# Reading a nanobody–transposase interface, mutation by mutation

The starting design is a 126-residue nanobody modelled against a transposase, possibly a single domain of it, from the Rhizobium/Agrobacterium group.

Target: MLNADIESWALARAHHIVLNEGLNLAKAAQDLDRKRSRSLVYELRKVITAAIVEAHAASFDPDGVQR

Starting design: QVQLQESGGGLVQAGGSLRLSCAASGSFDRIVLMGWYRQAPGKEREFVAGIVGEDFIKYADSVKGRFTISRDNAKNTVYLQMNSLKPEDTAVYYCAVLTISFGGPDDPGVTVRYYWGQGTQVTVSS

Computed backbone of the complex, before any changes:
């Protein structure tokens, strides 16, 4: 249920990204699949962006999140 | 555009329970935070409980052990189960949702926005 601290949460989140989105991209690149590689770069960028926003929001201070 | 539908407030005796709900609808790619804040008369708004991502949950010290936050991702709904209510819990409770939306694969744009519910009154009588 609970990641009691940001360090444990961040490690778990990053690990999941590397083992899923990262490895999918590496495989597509190794296979020289250019269309799939472009799509997976976009998917990886999205999940990293979301994770960074999540880490910033974890203070639960709405004034700290810029519009 | 995102709309928040809050429900579940009301009047309850001390020691009682209430369950608040907040359902998010509209256009967004994902919800990155759902949470509850409250504001009592004459006081500043304060954090109550929140969820970031799938599993980063935090509670204010004043509600730990009494309140439980949870969510239903299929319905984009967050809940606050409030047990062992005290008169000090009397406040307007606000749902907050932080969303992220992306441009297309060739568009670097990203939009991050907070949305707030209109508030629901919780009154705990002694």
């Amino acid at each position: 249920m609970l990641n009691a601290d940001i360090e444990s949460w961040a490690l778990a989140r990053a690990h999941h990204i590397v083992l899923n989105e990262g490895l999918n991209l590496a495989k597509a690149a190794q296979d020289l699949d250019r269309k799939r590689s472009r799509s997976l770069v976009y998917e990886l960028r999205k999940v990293i962006t979301a994770a960074i926003v999540e880490a910033h929001a974890a203070s639960f201070d709405p004034d700290g999140v810029q519009r | 555009q995102v709309q928040l539908q809050e429900s579940g407030g009301g009047l309850v005796q001390a020691g009682g329970s209430l369950r608040l709900s907040c359902a998010a609808s509209g256009s967004f790619d994902r919800i990155v935070l759902m949470g509850w804040y409250r504001q009592a008369p004459g006081k500043e708004r304060e954090f109550v409980a929140g969820i970031v991502g799938e599993d980063f949950i935090k509670y204010a010290d004043s509600v730990k052990g009494r309140f439980t936050i949870s969510r239903d991702n299929a319905k984009n709904t967050v809940y606050l189960q409030m047990n062992s209510l005290k008169p000090e819990d009397t406040a307007v409770y606000y749902c907050a949702v932080l969303t992220i939306s992306f441009g297309g694969p060739d568009d670097p744009g990203v939009t991050v926005r907070y949305y707030w519910g209109q508030g629901t009154q919780v009154t705990v009588s002694s």

Numbering runs sequentially along each chain, without an antibody scheme. The binder's CDR2 loop sets Phe56 among target Ile6, Trp9 and Phe60, while framework Tyr37 and Phe47 also meet Phe60. CDR3 lies along a target helix, with binder Phe102 against Lys46 and Thr49.

All structures and binding effects here are computational estimates that experiments would have to confirm. Each trial mutates the running best binder and is compared with it.

## Trial 1: p.Val32Ala + p.Tyr114Ser

Q: What follows from shrinking one side chain in CDR1 and another in CDR3?

A: Predicted binding is stronger, and the pair is carried forward. Ala32 only grazes target Glu54, where valine rested. Ser114 gives up tyrosine's contact with target Pro62, keeps Val65 and hydrogen-bonds to the Gln66 backbone. Binder Ile100 also settles against target Ala50 and Val53. Smaller residues may allow closer seating, though neither mutation is isolated here.

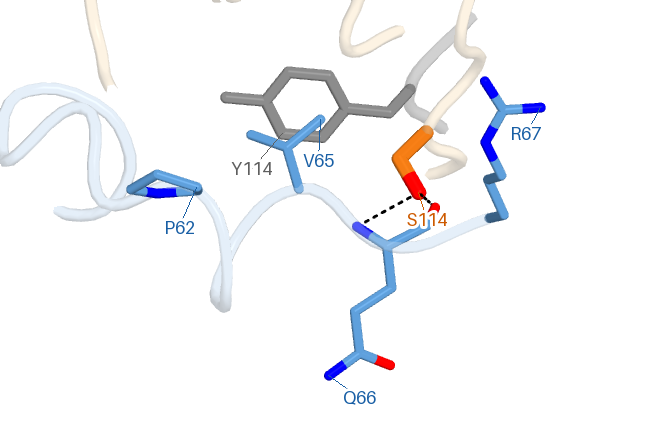
p.Tyr114Ser near Pro62, Val65 and Gln66, with the old side chain gray, the new one orange and target residues blue. The close-ups each come from a single predicted structure, whose polar contacts are dashed; the text goes by what most predictions agree on, which may be fewer bonds.

## Trial 2: p.Asp106Phe

Q: How does an aromatic ring fare in place of this CDR3 acid?

A: Predicted binding is essentially unchanged, so the running best stays. Neither side chain engages the target consistently, and the contacts gained and lost elsewhere appear to balance.

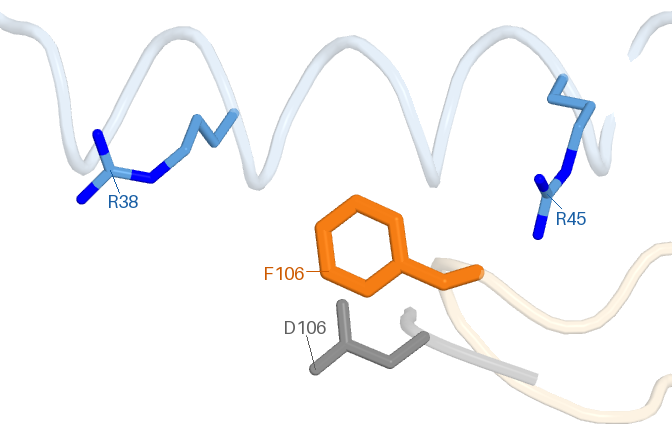
p.Asp106Phe with target Arg38 and Arg45.

## Trial 3: p.Ile100Ala + p.Asp107Pro

Q: What happens when CDR3 is trimmed at one point and stiffened at another?

A: The pair is predicted to weaken binding and is dropped. Ala100 loses isoleucine's hold on target Ala50 and Val53. Pro107 leans more fully on target Arg45 than aspartate did, but the binder shifts position. Lost hydrophobic contact or an altered loop could be responsible.

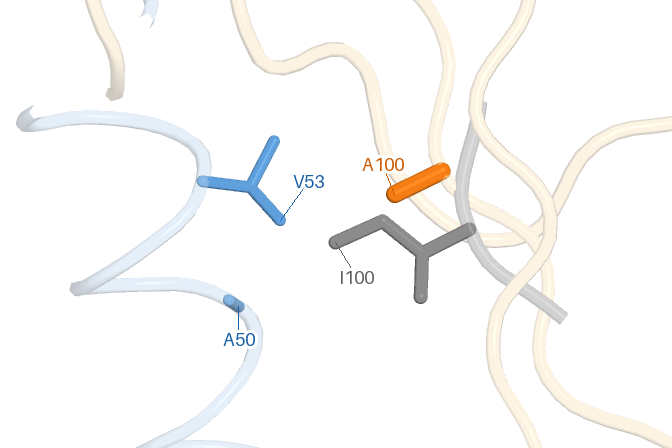
p.Ile100Ala with target Ala50 and Val53.

## Trial 4: p.Phe56Met + p.Phe102Val

Q: What is the effect of making both phenylalanines aliphatic?

A: The design underperforms badly in silico and is discarded. Phe56 had nestled among target Asp5, Ile6, Trp9, Ala58 and Phe60, and Phe102 against Lys46 and Thr49. The mutant cannot be placed reliably, so its contacts are unknown. Disturbing two separate anchors together may be too much.

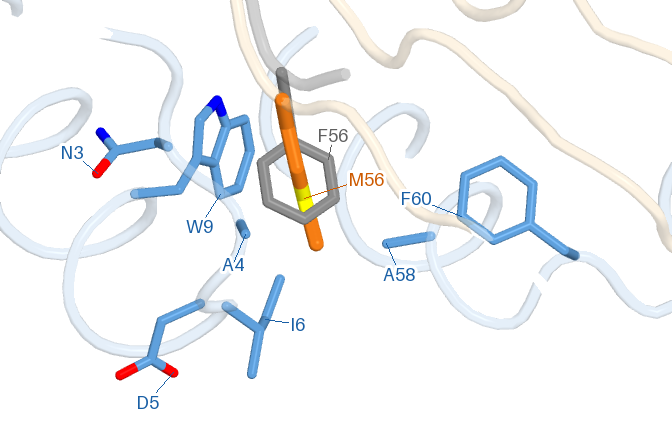
p.Phe56Met with target Ile6, Trp9 and Phe60.

## Trial 5: p.Arg30Asn + p.Phe56Leu

Q: What comes of removing a CDR1 charge and a CDR2 ring?

A: Predicted binding holds level, and neither mutation is kept. Asn30 loses arginine's contact with target Ala50 but also its like-charge proximity to Arg13. Leu56 covers a smaller patch, target Ala4 and Trp9. Relieved repulsion might offset lost contact, or both changes may simply be tolerated.

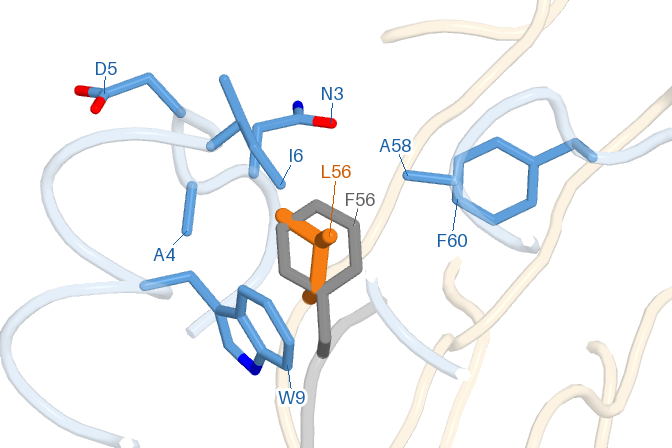
p.Phe56Leu with target Ala4, Trp9 and Phe60.

## Trial 6: p.Phe102Leu

Q: How does leucine compare with phenylalanine at this CDR3 position?

A: This variant is predicted to bind more weakly and is set aside. Leucine still meets target Lys46 and Thr49, so the contacts alone do not explain the loss. A flat ring may cover lysine's long hydrocarbon stem better.

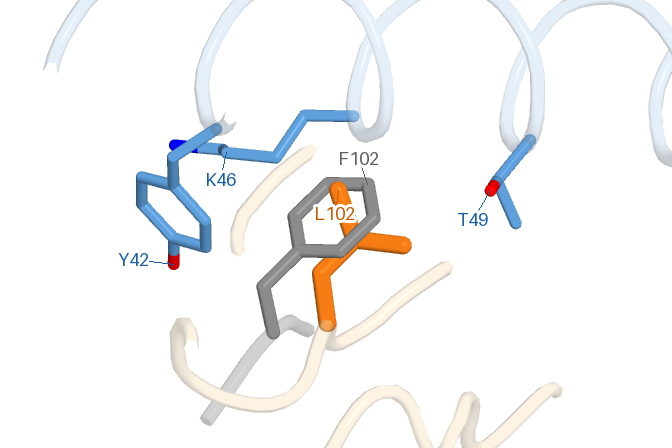
p.Phe102Leu with target Lys46 and Thr49.

## Trial 7: p.Ile51Tyr

Q: What does tyrosine do near the start of CDR2?

A: It underperforms in silico and is not kept. Ile51 only brushed target Phe60, and tyrosine finds no lasting partner. Binder Val52 loses target Ala57, while binder Phe56 loses Ala58 and Phe60, suggesting that the added bulk displaces the loop.

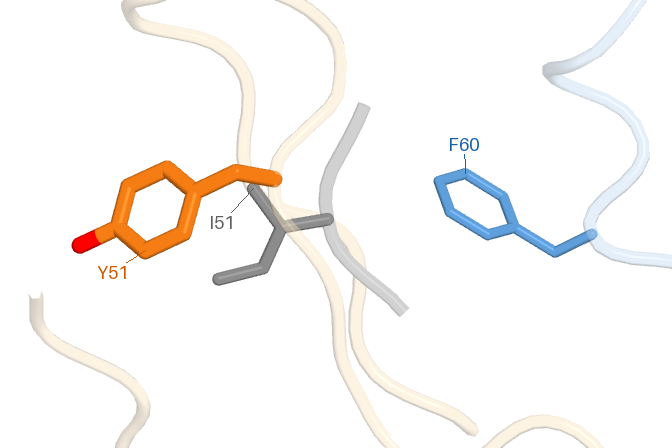
p.Ile51Tyr with target Phe60.

## Trial 8: p.Ile51Phe + p.Val110Ile

Q: What results from enlarging hydrophobic residues in CDR2 and CDR3?

A: Predicted binding is weaker, leaving the running best in place. Phe51 remains marginal to target Phe60, and Ile110 merely skims target Thr49 and Val53, whereas valine sat against Thr49. Binder Val52 again loses target Ala57, casting suspicion on a ring at 51 without clearing Ile110.

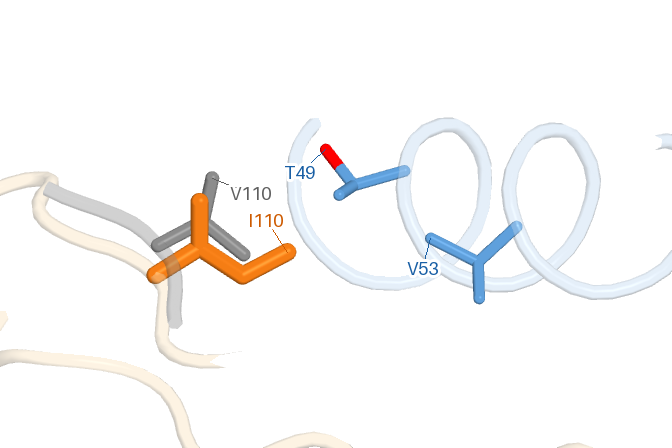
p.Val110Ile with target Thr49 and Val53.

## Trial 9: p.Asp106Asn

Q: What does neutralizing this CDR3 aspartate do?

A: The variant ties in silico and is not adopted. Like aspartate and phenylalanine, asparagine forms no persistent target contact, so this side chain seems to contribute little.

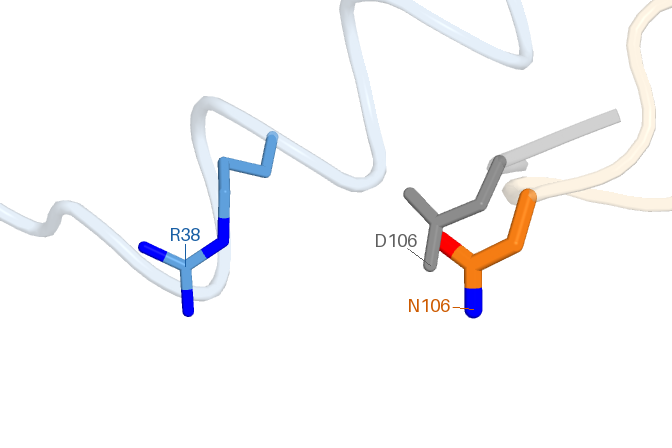
p.Asp106Asn with target Arg38.

## Trial 10: p.Val52Thr

Q: What happens when a hydroxyl replaces a methyl in CDR2?

A: The mutation is predicted to weaken binding and is dropped. Threonine keeps contact with target Glu54 and hydrogen-bonds to it, but loses valine's contacts with Ala57, Ala58 and Phe60. The binder's own Glu54 also moves against target Arg13 and Glu54. The polar gains apparently cannot repay the lost hydrophobic fit.

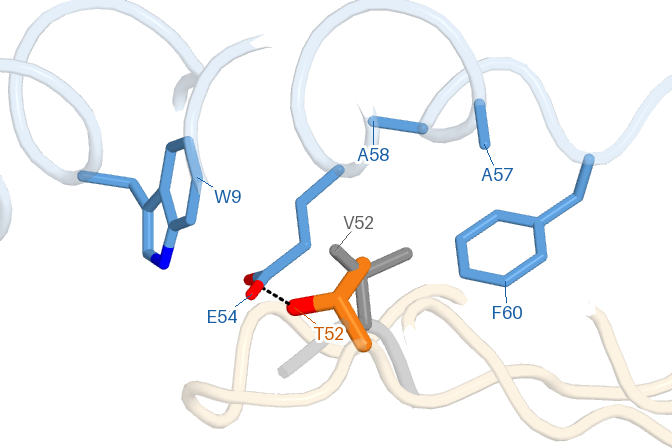
p.Val52Thr with target Glu54, Ala57, Ala58 and Phe60.

## Trial 11: p.Gly53His + p.Lys58Arg

Q: How does CDR2 respond to a new imidazole and a different basic residue?

A: The pair outperforms in silico and becomes the running best. Gly53 scarcely reached target Glu54, whereas histidine lies against Arg13 and Glu54 and hydrogen-bonds to the latter. Arg58 retains target Phe60 but loses lysine's contact with Asn3. Histidine filling unused space is a plausible cause, although the two are not tested separately.

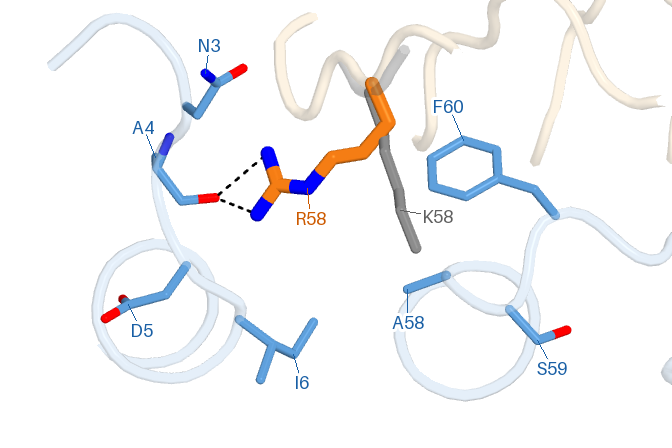
p.Lys58Arg with target Asn3, Asp5 and Phe60.

## Trial 12: p.Phe102Leu + p.Arg113Asn

Q: What is the result of pairing leucine with the removal of a CDR3 charge?

A: Predicted binding is much weaker, and both are discarded. Leu102 still meets target Lys46 and Thr49, and Asn113, like arginine, only grazes target Gln66. Leucine already carried a cost in trial 6. Losing arginine may add to it, but the contacts do not show how.

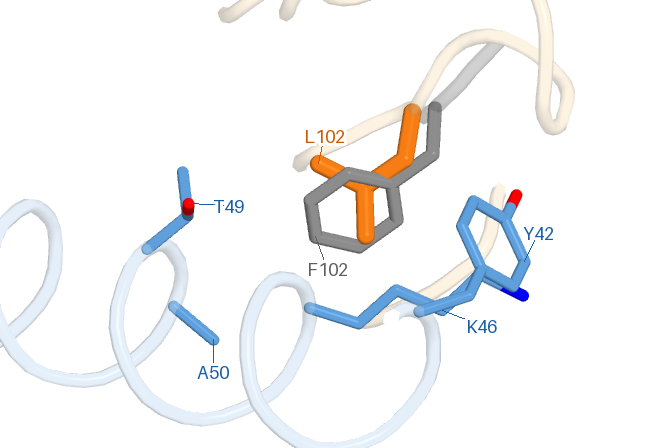
p.Phe102Leu with target Tyr42, Lys46 and Thr49.

## Trial 13: p.Phe56Tyr

Q: What does adding a hydroxyl to this CDR2 ring do?

A: Predicted binding stays about the same, so phenylalanine remains. Tyrosine occupies the same site, including target Ile6, Trp9 and Phe60, and its hydroxyl seems to be accommodated without benefit.

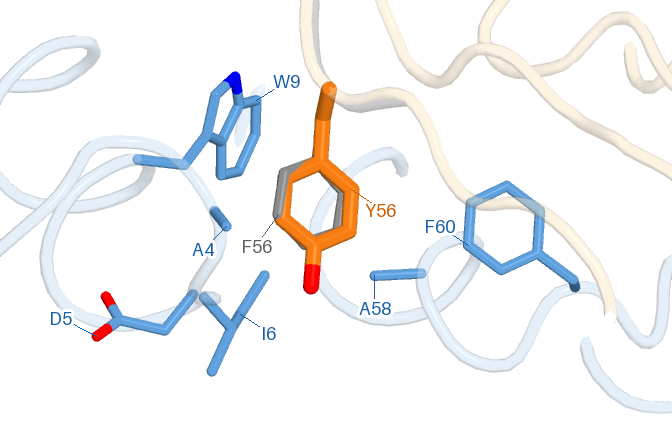
p.Phe56Tyr with target Ile6, Trp9 and Phe60.

## Trial 14: p.Asp55Asn + p.Gly103Trp

Q: How do an amide in CDR2 and a bulky ring in CDR3 fare together?

A: They make no clear difference in silico and are not kept. Asn55 preserves aspartate's hydrogen bond to target Trp9, which apparently needs no charge. Trp103 loses glycine's backbone bond to target Tyr42 and finds no stable partner, while binder Gly104 gains a backbone bond to target Arg45, perhaps compensating.

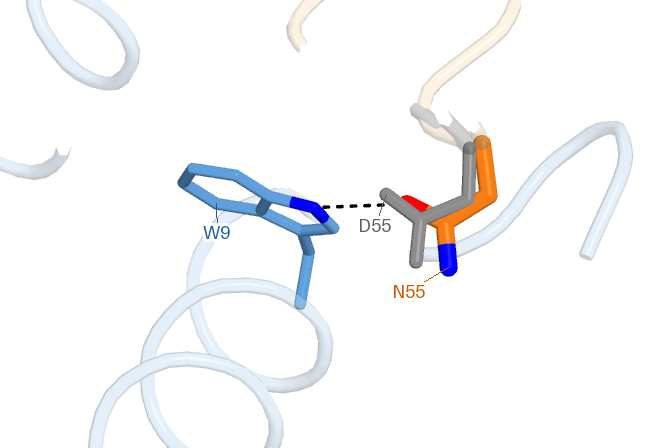
p.Asp55Asn with target Trp9.

## Trial 15: p.Ala32Glu + p.Leu98Tyr

Q: What follows from an acid in CDR1 and a tyrosine in CDR3?

A: The design is predicted to bind far more weakly and is dropped. Ala32 sat just beside target Val53 and Glu54, and Leu98 against Pro62 and Val65. No dependable binding arrangement emerges for the mutant. Glutamate might repel target Glu54, or tyrosine might crowd its site.

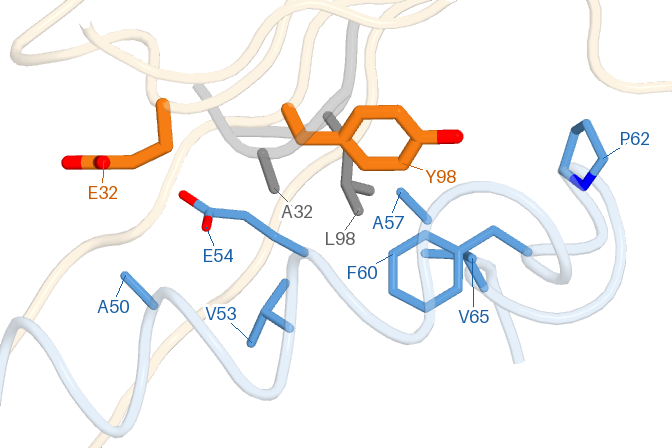
p.Leu98Tyr and p.Ala32Glu with target Val53, Glu54, Pro62 and Val65.

## Trial 16: p.Gly103Lys + p.Pro108Gly

Q: What happens when CDR3 gains a lysine and loses a proline?

A: Predicted binding is comparable, and the running best stands. Lys103 only brushes target Tyr42, losing glycine's backbone bond, while position 108 remains at the fringe of target Arg45. Both positions appear tolerant.

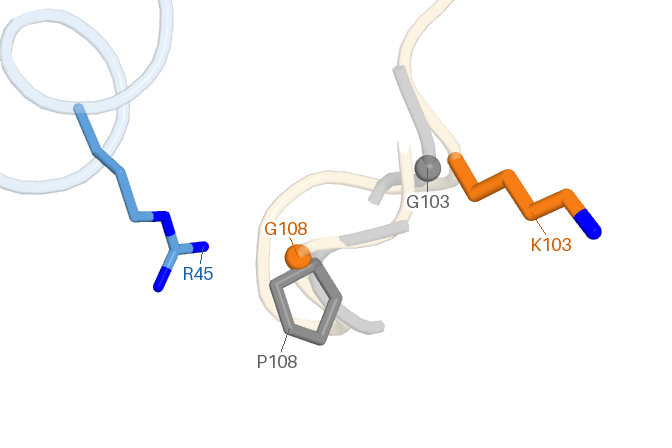
p.Gly103Lys and p.Pro108Gly with target Arg45.

## Trial 17: p.Ser114Val

Q: How does valine compare with serine late in CDR3?

A: The two perform alike in silico, so serine stays. Ser114 by now hydrogen-bonds to target Asp63 and Gln66. Valine forfeits those bonds but rests against Pro62 and Gln66, suggesting that a compact nonpolar fit serves about as well.

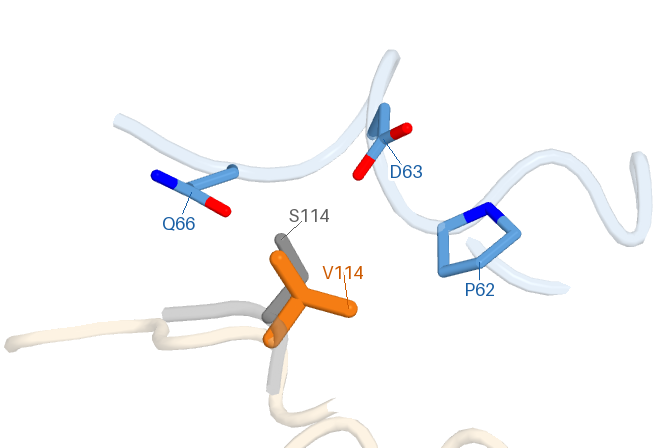
p.Ser114Val with target Pro62, Asp63 and Gln66.

## Trial 18: p.Val110Tyr

Q: What does tyrosine do at this CDR3 position?

A: It is predicted to strengthen binding and joins the running best. Valine reached only target Thr49. Tyrosine spans Thr49, Val53 and Arg67 and hydrogen-bonds to Arg67, plausibly linking the helix to the target's tail. Nearby, binder Gly104 takes over from Gly103 in bonding to target Tyr42 and also bonds to Arg45.

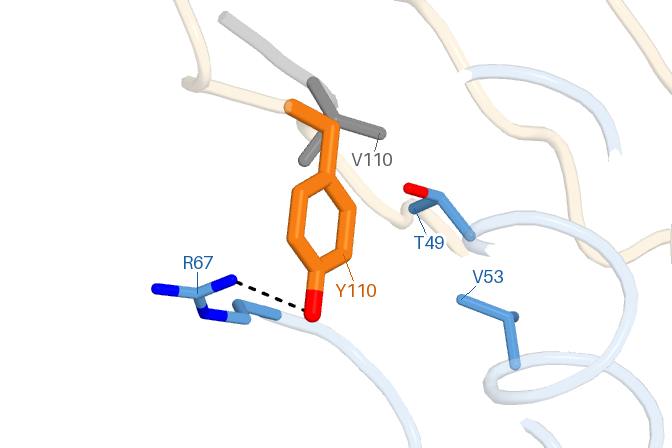
p.Val110Tyr with target Thr49, Val53 and Arg67.

## Trial 19: p.Ser114Tyr

Q: What happens when the original tyrosine returns?

A: Predicted binding weakens, so serine is retained. Tyrosine touches target Pro62 but loses the bonds to Asp63 and Gln66, and binder Leu33 and Leu98 both lose Pro62. Since valine was tolerated without those bonds, bulk is the likelier problem.

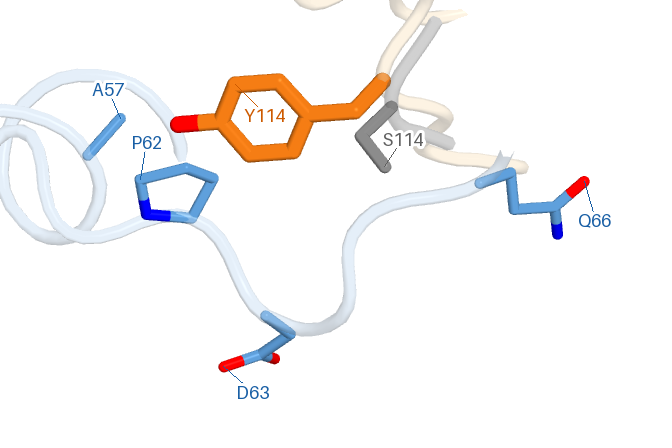
p.Ser114Tyr with target Pro62, Asp63 and Gln66.

## The resulting design

The overall best comes from trial 18 and carries p.Val32Ala + p.Gly53His + p.Lys58Arg + p.Val110Tyr + p.Tyr114Ser. It is predicted to bind far more tightly than the start, through a confidently modelled interface.

Final design: QVQLQESGGGLVQAGGSLRLSCAASGSFDRIALMGWYRQAPGKEREFVAGIVHEDFIRYADSVKGRFTISRDNAKNTVYLQMNSLKPEDTAVYYCAVLTISFGGPDDPGYTVRSYWGQGTQVTVSS

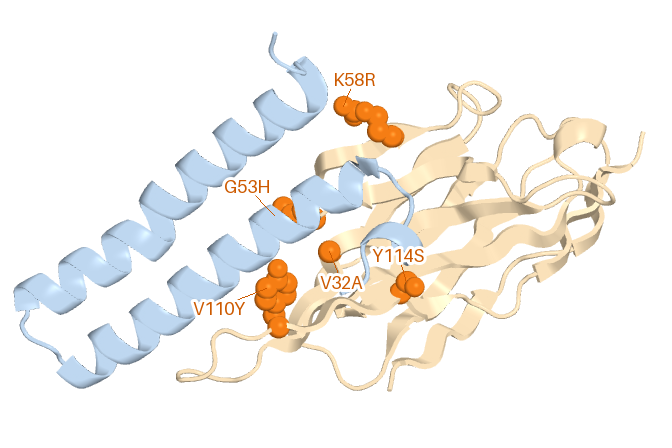
The final complex, with the target pale blue, the binder pale orange and side chains that differ from the start as orange spheres.

## What this target wants from a binder

Around target Trp9 and Phe60, the predictions favor nonpolar Val52 and a hydrophobic residue at binder position 56, where phenylalanine and tyrosine are comparable. They also favor His53 and Arg58 as a pair: in the final model, histidine hydrogen-bonds to target Glu54 and arginine forms a salt bridge with target Asp5.

Along the target helix, they favor binder Phe102 over Lys46 and Thr49, Tyr110 reaching Arg67, and probably Ile100 against Ala50 and Val53. Beside target Pro62 and Gln66, binder position 114 suits a compact serine or valine. Binder positions 103, 106 and 108 appear permissive.

The predictions argue against aromatic bulk at binder positions 51 and 114, threonine at 52 and smaller aliphatic residues at 102. Glu32, Tyr98 and Asn113 also warrant caution, although each is tested only alongside another mutation.